Scientist: The target is a polyketide cyclase from Pseudomonadota: MAKVEYSAVVDGGAERVWDVLKRFGKISQWHPAIPQSVIEDGQPDGLVGCIRRLTLQDGAILREQLLSIDAVNLQFSYRFVEAPLPVDNYVLTVRLIPLTGKDETVILWSATFDTREPDPAGQWTSTIESLIVGGHESLQVYLNQTATA

The starting minibinder is: QKLNEEFFKPLIFDLNNVIPGINVTLKDGKIEITVESDSSIYKAVKKTLKDVFDDDDLSDEEKAKKLRKELRKNSRKLTKEFFEERRREERRRQ

A model of the two together, with the target as the first chain:
């Protein structure tokens, strides 16, 4: 079992950050490397068990199922249902921690997964880390550009 | 020199899915990079990536490390430029 953990600050209060992230089917609005996102079968966005279908820039399909969403603790998790990379049992957990007295939030990104084949040099683990970090950076840019200061 | 397609597959996935508006393909051991933006920063990053892939003095692992470093270094700037171009296009359509 491989594990990727990444934590970093975003310039935005936790309520605002949560409002963006809790819209599970709207990731293409803040993640410009994911041009299309839709909740499958007309299910309500944010319903546990709903699946977002992402069309990636190269046309590949990534389908992710919401496993949990906790607006009190500002945490949600999802798994890969169908993914264009050779990993199994992929679960990502995202947790927000508001910084007291600041308009800033710490985001904890934690992924666990199995590689289907041995991953010498850790290339697939490195790719997963980059995707997580890239998502964090995209969110930060989006928050800065949508701030009404 | 011909690039190892199996070794670079995870990195090609990485490049294509972290930077908005970039397409990287590896076919017949040759790399091709296209960008949707004409901005100077996109052009500069495209050249840097191509130069690393083409550097015969680097091993596959050295290339991969250097390319991931460049991606991490430039990701925020490229993403910012992409959002700004999208907004400019929206205003032009009005």
């Amino acid at each position: 079992m491989a594990k990727v953990e990444y934590s970093a600050v975003v310039d935005g209060g936790a309520e605002r950050v949560w409002d963006v992230l809790k819209r599970f089917g709207k990731i293409s609005q803040w993640h410009p490397a994911i041009p299309q996102s839709v909740i499958e079968d007309g299910q309500p966005d944010g319903l546990v068990g709903c699946i977002r279908r992402l069309t990636l820039q190269d046309g590949a399909i990534l389908r992710e199922q919401l496993l949990s969403i906790d607006a009190v603790n500002l945490q949600f998790s999802y798994r890969f249902v169908e993914a264009p990379l050779p990993v199994d049992n992929y679960v990502l957990t995202v947790r927000l921690i508001p910084l007291t007295g600041k308009d800033e939030t710490v985001i904890l990104w934690s992924a666990t997964f199995d590689t289907r084949e041995p991953d010498p040099a850790g290339q697939w683990t490195s790719t997963i880390e980059s995707l997580i970090v890239g998502g964090h950076e995209s969110l930060q840019v989006y928050l800065n550009q949508t701030a009404t200061a | 020199q011909k690039l190892n397609e199996e070794f670079f597959k995870p990195l090609i996935f990485d490049l294509n899915n972290v930077i908005p508006g970039i397409n990287v393909t590896l076919k017949d051991g040759k790399i091709e990079i296209t960008v949707e933006s004409d901005s100077s920063i996109y052009k500069a990053v495209k050249k840097t990536l191509k130069d690393v892939f083409d550097d015969d003095d680097l091993s596959d692992e050295e290339k991969a490390k250097k390319l991931r470093k460049e991606l991490r270094k430039n990701s925020r700037k490229l993403t910012k430029e992409f959002f700004e171009e999208r907004r400019r296009e929206e205003r032009r359509r009005q």

The complexes are computer models, so structures and binding outcomes alike are predicted rather than measured.

Would the binder swaps Asn17→Trp and Pro20→Thr strengthen the predicted grip?

Colleague: No, the modelled grip is far weaker. In helix 1, Trp17 extends beyond the target's Leu56 to Leu62 and Leu131. In the loop, Thr20 keeps target Pro32 and adds Ala33. Binder Arg68 loses a hydrogen bond to the target's Gln123 backbone. Losing proline's rigidity may hurt, but neither swap is isolated.

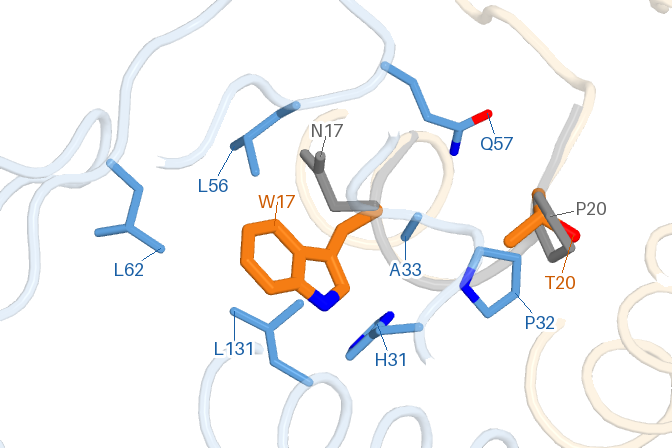
Asn17→Trp and Pro20→Thr near target Pro32, Leu56 and Leu131, with old side chains gray, new ones orange and target residues blue. Only one of the repeated predictions is pictured each time, with dashes for its possible hydrogen bonds; the discussion ignores those that don't recur across predictions.

Scientist: Would Glu84→Asp with Arg87→Tyr disrupt binding?

Colleague: No, predicted binding looks undisturbed. In helix 3, Asp84 gains a hydrogen bond to target Gln145, while Tyr87 gives up arginine's bond and packing there. The changes may cancel, or both may matter little.

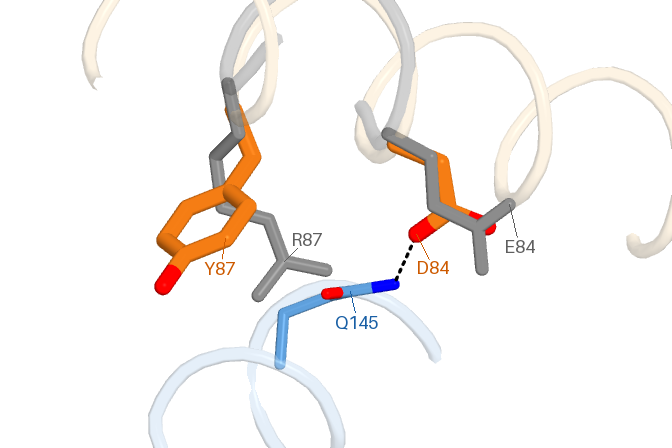
Glu84→Asp and Arg87→Tyr beside target Gln145.

Scientist: Is the variant with Arg68→Trp and Arg72→Ile better, worse or a tie?

Colleague: Far worse, by prediction. In helix 3, Trp68 rests against target Gln123 and Ser126 but lacks arginine's hydrogen bonds to Gln123 and Thr127. Ile72 keeps target Val133 and adds Ser130. Two hydrophobic replacements together may suit this largely polar stretch poorly.

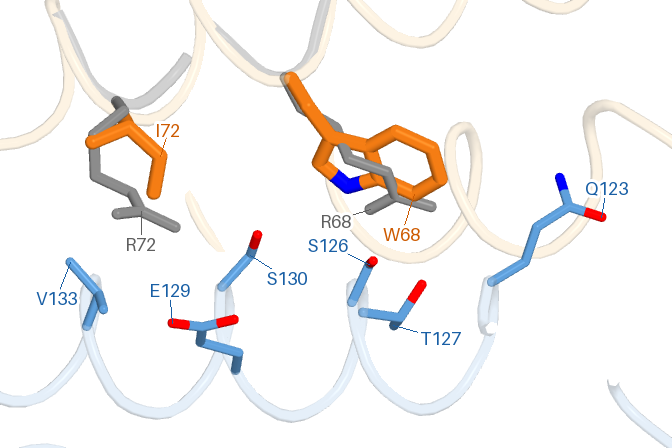
Arg68→Trp and Arg72→Ile along target Gln123, Thr127, Ser130 and Val133.

Scientist: Could Asn17→His with Leu71→Lys boost the computed affinity?

Colleague: No, it is expected to stay level. His17 keeps target Leu56 and hydrogen-bonds to Asp58, and Lys71 in helix 3 bonds to target Ser130, which leucine only grazes. Binder Arg68 loses its bonds to target Gln123, so polar contacts shift without evident benefit.

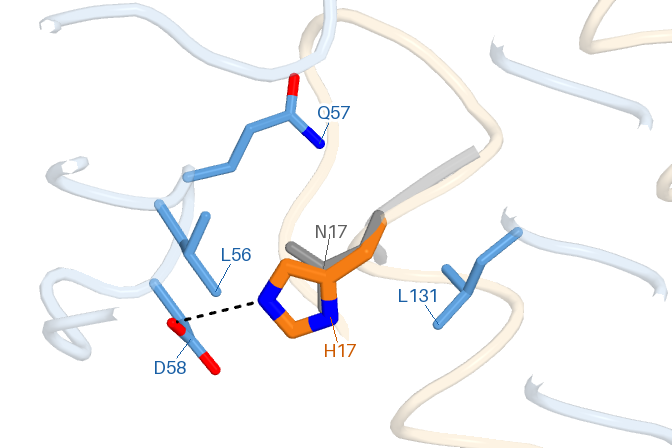
Asn17→His near target Leu56, Gln57 and Asp58.

Scientist: Would Thr79→Ile with Phe82→Trp tighten the modelled hold?

Colleague: Yes, predicted binding strengthens, and this variant becomes the baseline. In helix 3, Ile79 keeps target Ser138 and Val141 and trades Pro32 for Glu137. Trp82 lies against target Pro32, as phenylalanine does. Binder Asn17 also gains bonds to the target backbone at Gln57 and Asp58. A nonpolar side chain beside valine and a broader ring against proline plausibly pack better, though the credit belongs to the pair.

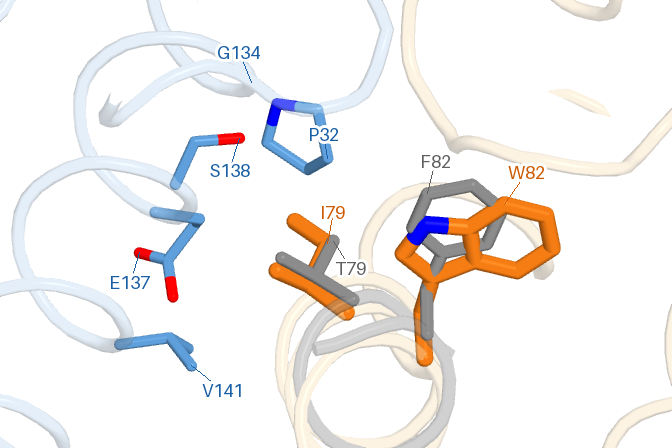
Thr79→Ile and Phe82→Trp near target Pro32, Glu137, Ser138 and Val141.

Scientist: Would Asp14→Ala disrupt binding?

Colleague: No, it enhances predicted binding and joins the baseline. In helix 1, Ala14 stays against target Thr127 but gives up aspartate's hydrogen bond to Ser130. Binder Phe13, Val18 and Ile79 gain contact with target Thr127, Gly134 and Pro32, respectively, although binder Asn17 loses its contacts. Burying a charge is costly, so a small neutral side chain may let the helix settle more comfortably.

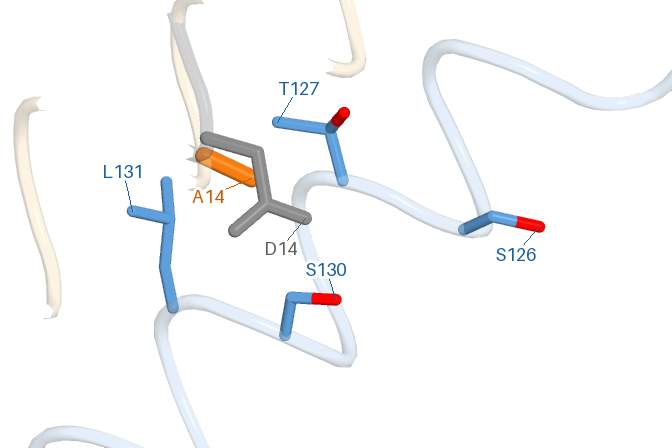
Asp14→Ala facing target Thr127, Ser130 and Leu131.

Scientist: How would you tag Arg76→Glu: better, worse or tie?

Colleague: A predicted tie. This helix 3 position loses its salt bridge to target Glu137 and puts a like charge nearby. However, its backbone and binder Ser75 both gain hydrogen bonds to Glu137, which may compensate.

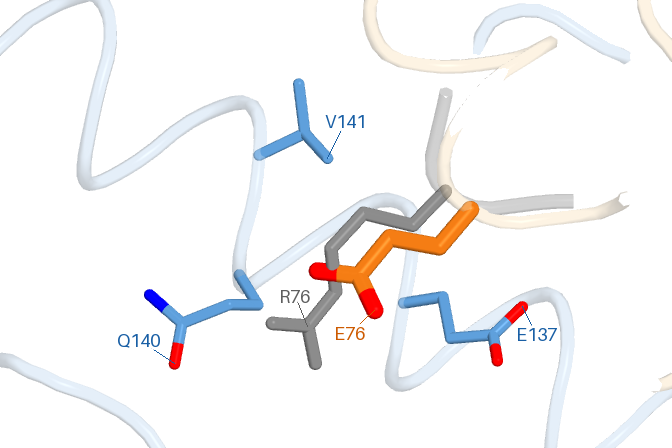
Arg76→Glu near target Glu137, Gln140 and Val141.

Scientist: Could Arg87→His raise the expected affinity?

Colleague: No, modelled binding stays level. In this baseline, Arg87 only brushes target Gln145, and histidine does the same, so there seems little to gain or lose.

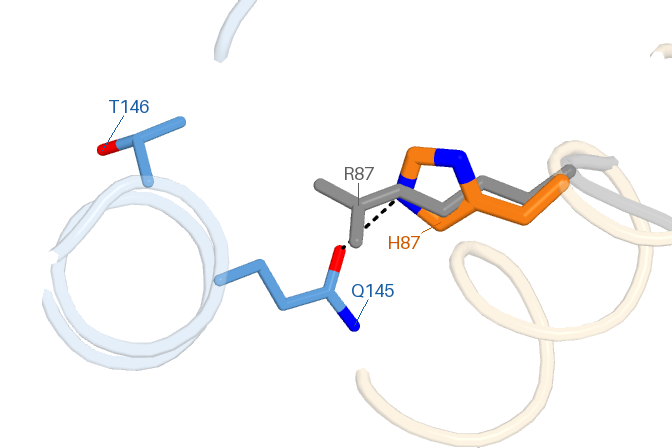
Arg87→His near target Gln145 and Thr146.

Scientist: Would Arg76→Tyr strengthen the predicted grip?

Colleague: No, computed binding stays roughly where it is. Tyr76 keeps the packing with target Glu137 and Val141, adds Gln140 and hydrogen-bonds to Asn144, but forfeits the salt bridge. With positive, negative and aromatic side chains faring alike, this position appears tolerant.

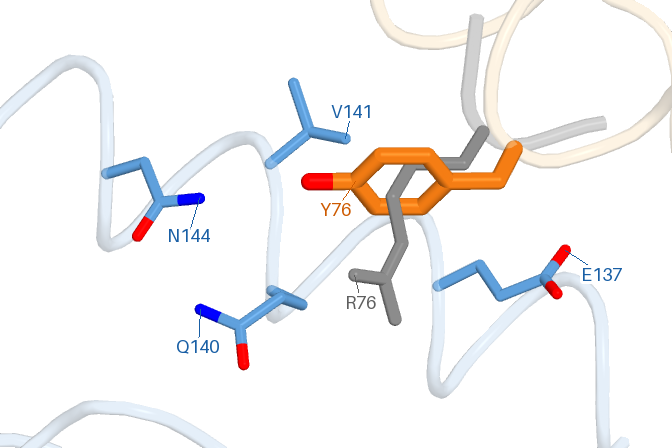
Arg76→Tyr beside target Glu137, Gln140, Val141 and Asn144.

Scientist: Would Lys9→Phe with Pro20→Ile disturb binding?

Colleague: Yes, predicted binding weakens. Phe9 in helix 1 meets target Trp124, as lysine does, and Ile20 adds target Ala33 to Pro32. Binder Phe13 and Val18 lose contact with target Thr127 and Gly134, respectively. The loop may depend on proline's constrained backbone, though Phe9 could also contribute.

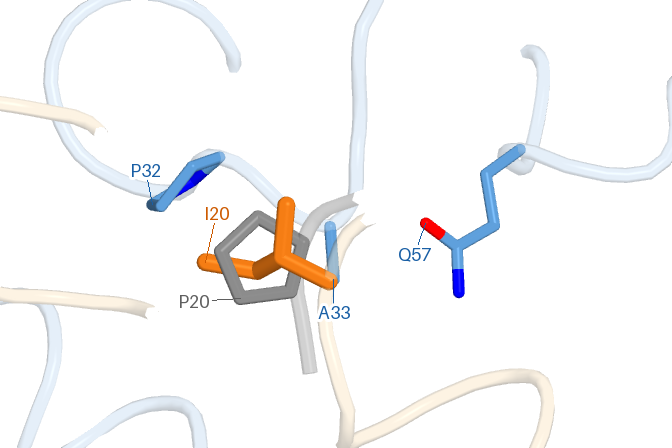
Pro20→Ile near target Pro32, Ala33 and Gln57.

Scientist: Better, worse or tie for Ala14→Asn with Gly21→Asn?

Colleague: Worse, the models predict. Asn14 adds hydrogen bonds to target Thr127, and Asn21 keeps the loop's backbone bond to target Gln57. Yet binder Phe13 loses its packing with target Trp124 and Thr127. A larger polar residue at 14 may unsettle its neighbor, or the loop may need glycine's backbone freedom.

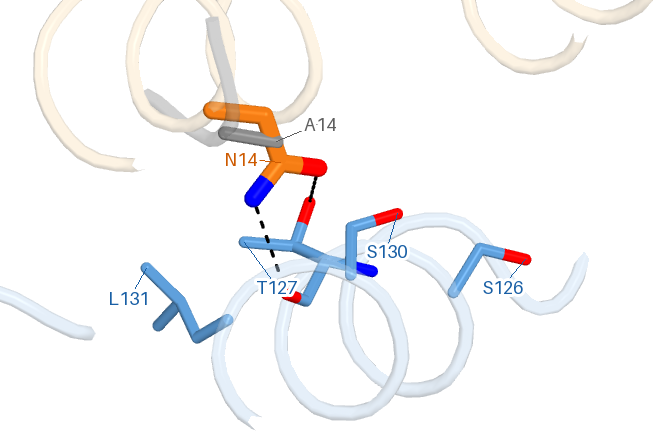
Ala14→Asn facing target Thr127, Ser130 and Leu131.

Scientist: Could Arg87→Lys boost the modelled affinity?

Colleague: No, it is predicted to stay level. Lys87 turns a glancing contact with target Gln145 into packing and hydrogen bonds to both side chain and backbone. At the interface's edge, such bonds probably offer little over bonds to water.

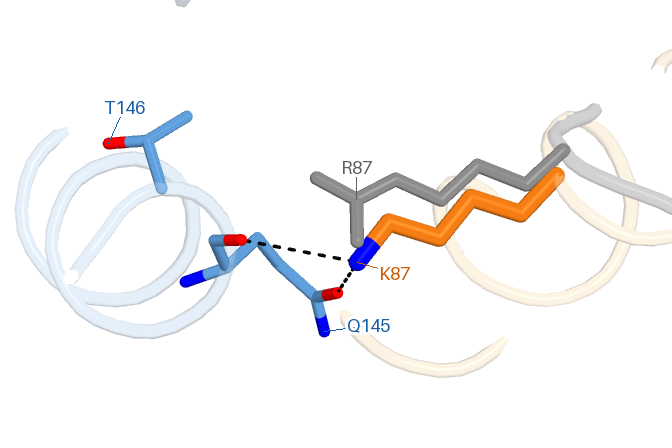
Arg87→Lys beside target Gln145 and Thr146.

Scientist: Would Arg68→Phe with Arg86→Lys firm up the computed grip?

Colleague: No, predicted binding is about the same. Phe68 lies against target Ser126 and Thr127 without arginine's hydrogen bonds, and neither residue at 86, in helix 3, holds a lasting target contact. Arg68's bonds therefore look replaceable, suggesting that the earlier loss involves tryptophan's bulk or the Arg72 swap.

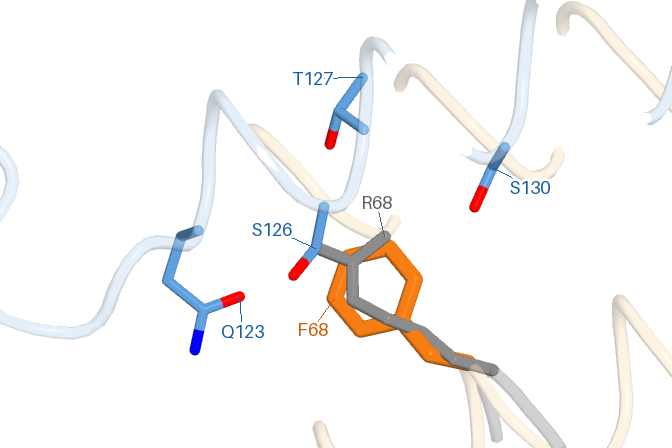
Arg68→Phe near target Gln123, Ser126 and Thr127.

Scientist: Would Arg68→Ile with Leu71→Gly disrupt binding?

Colleague: Yes, severely, by prediction. Ile68 loses the hydrogen bonds and only skims target Ser126 and Ser130, while Gly71 loses leucine's faint touch on Ser130. Little packing replaces the bonds, and glycine may also destabilize helix 3. The two effects cannot be separated here.

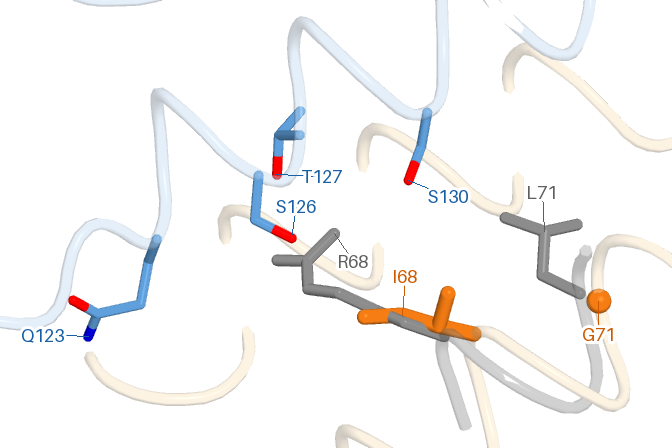
Arg68→Ile and Leu71→Gly near target Gln123, Ser126, Thr127 and Ser130.

Scientist: Which tag fits Phe83→Leu with Glu84→Met: better, worse or tie?

Colleague: Tie, in the predictions. In helix 3, Leu83 keeps target Pro32 and Gln145 but loses Trp30, Val141 and Tyr142. Met84, like glutamate, scarcely reaches target Gln145. The contacts don't explain why the lost packing costs so little.

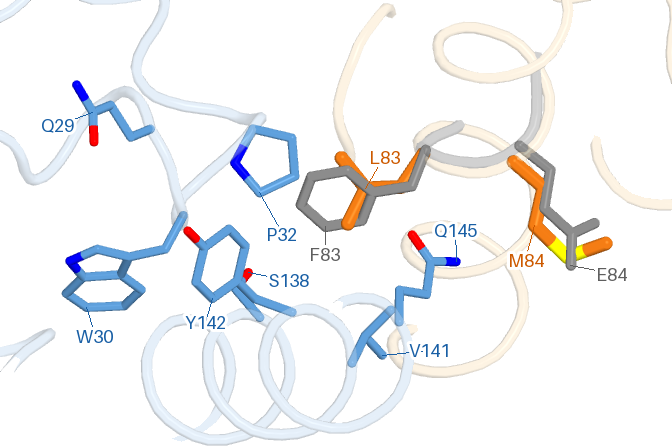
Phe83→Leu and Glu84→Met near target Trp30, Pro32, Val141, Tyr142 and Gln145.

Scientist: Could Pro20→Leu with Ile79→Ala increase the predicted affinity?

Colleague: No, modelled binding falls sharply. Leu20 keeps target Pro32 and adds Gln57, but Ala79 retains only target Val141, losing Pro32, Glu137 and Ser138. Binder Phe83 also loses target Pro32. Alanine probably leaves a gap, and replacing the loop's proline may add to the cost.

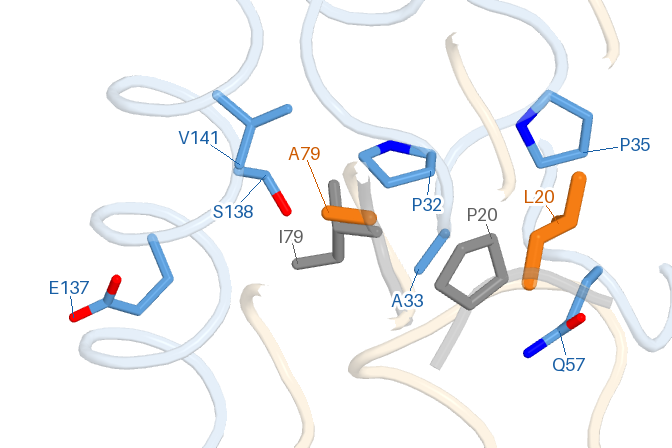
Pro20→Leu and Ile79→Ala near target Pro32, Gln57, Glu137, Ser138 and Val141.

Scientist: Would Pro10→Gly with Arg87→Asn strengthen the expected hold?

Colleague: No, predicted binding hardly moves. In helix 1, Gly10 loses proline's packing with target Gln123 and Trp124 but keeps the backbone bond to Thr127, which may matter more. Asn87 gains a hydrogen bond to target Gln145.

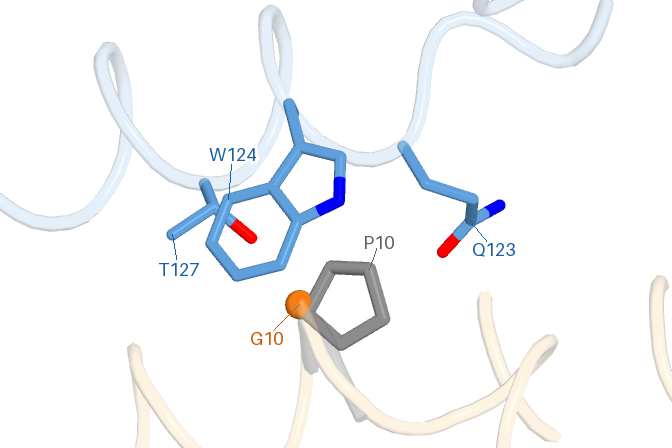
Pro10→Gly near target Gln123, Trp124 and Thr127.

Scientist: Which design comes out best overall?

Colleague: The baseline carrying Asp14→Ala, Thr79→Ile and Phe82→Trp, which is predicted to bind far better than the start, with a confidently modelled interface.

Its sequence is: QKLNEEFFKPLIFALNNVIPGINVTLKDGKIEITVESDSSIYKAVKKTLKDVFDDDDLSDEEKAKKLRKELRKNSRKLIKEWFEERRREERRRQ

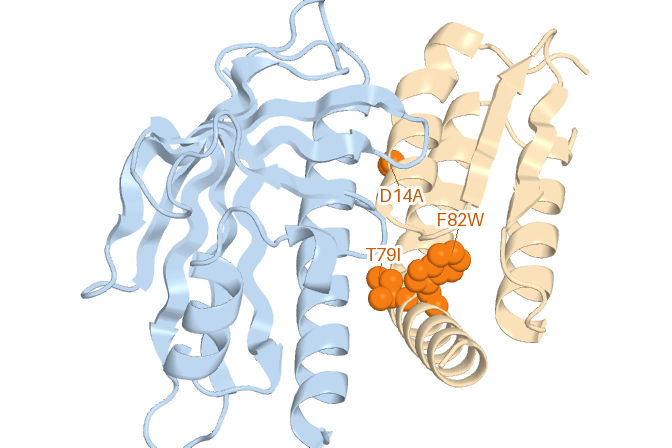
The final complex, with the target pale blue, the binder pale orange and side chains that differ from the start as orange spheres.

Scientist: What does this target want from a binder?

Colleague: The predictions favor close nonpolar packing from two helices. In helix 1, that means a small neutral residue at 14 against target Thr127, with Phe13 on target Pro84, Leu85, Trp124 and Leu131, and Val18 on target Leu131 and Gly134. In helix 3, they favor Ile79 together with Trp82, covering target Pro32, Glu137, Ser138 and Val141. Between these patches, the binder's backbone at 16, 19 and 21 hydrogen-bonds to target Gln57.

Binder position 68 accepts arginine's bonds or phenylalanine's packing, and 83 accepts phenylalanine or leucine. Positions 76, 84 and 87 are tolerant, and extra hydrogen bonds there bring no clear predicted gain.

The predictions argue against replacing Pro20 or Gly21, shrinking Ile79, putting glycine at 71, or making both 68 and 72 hydrophobic, although each of those cautions rests on paired swaps.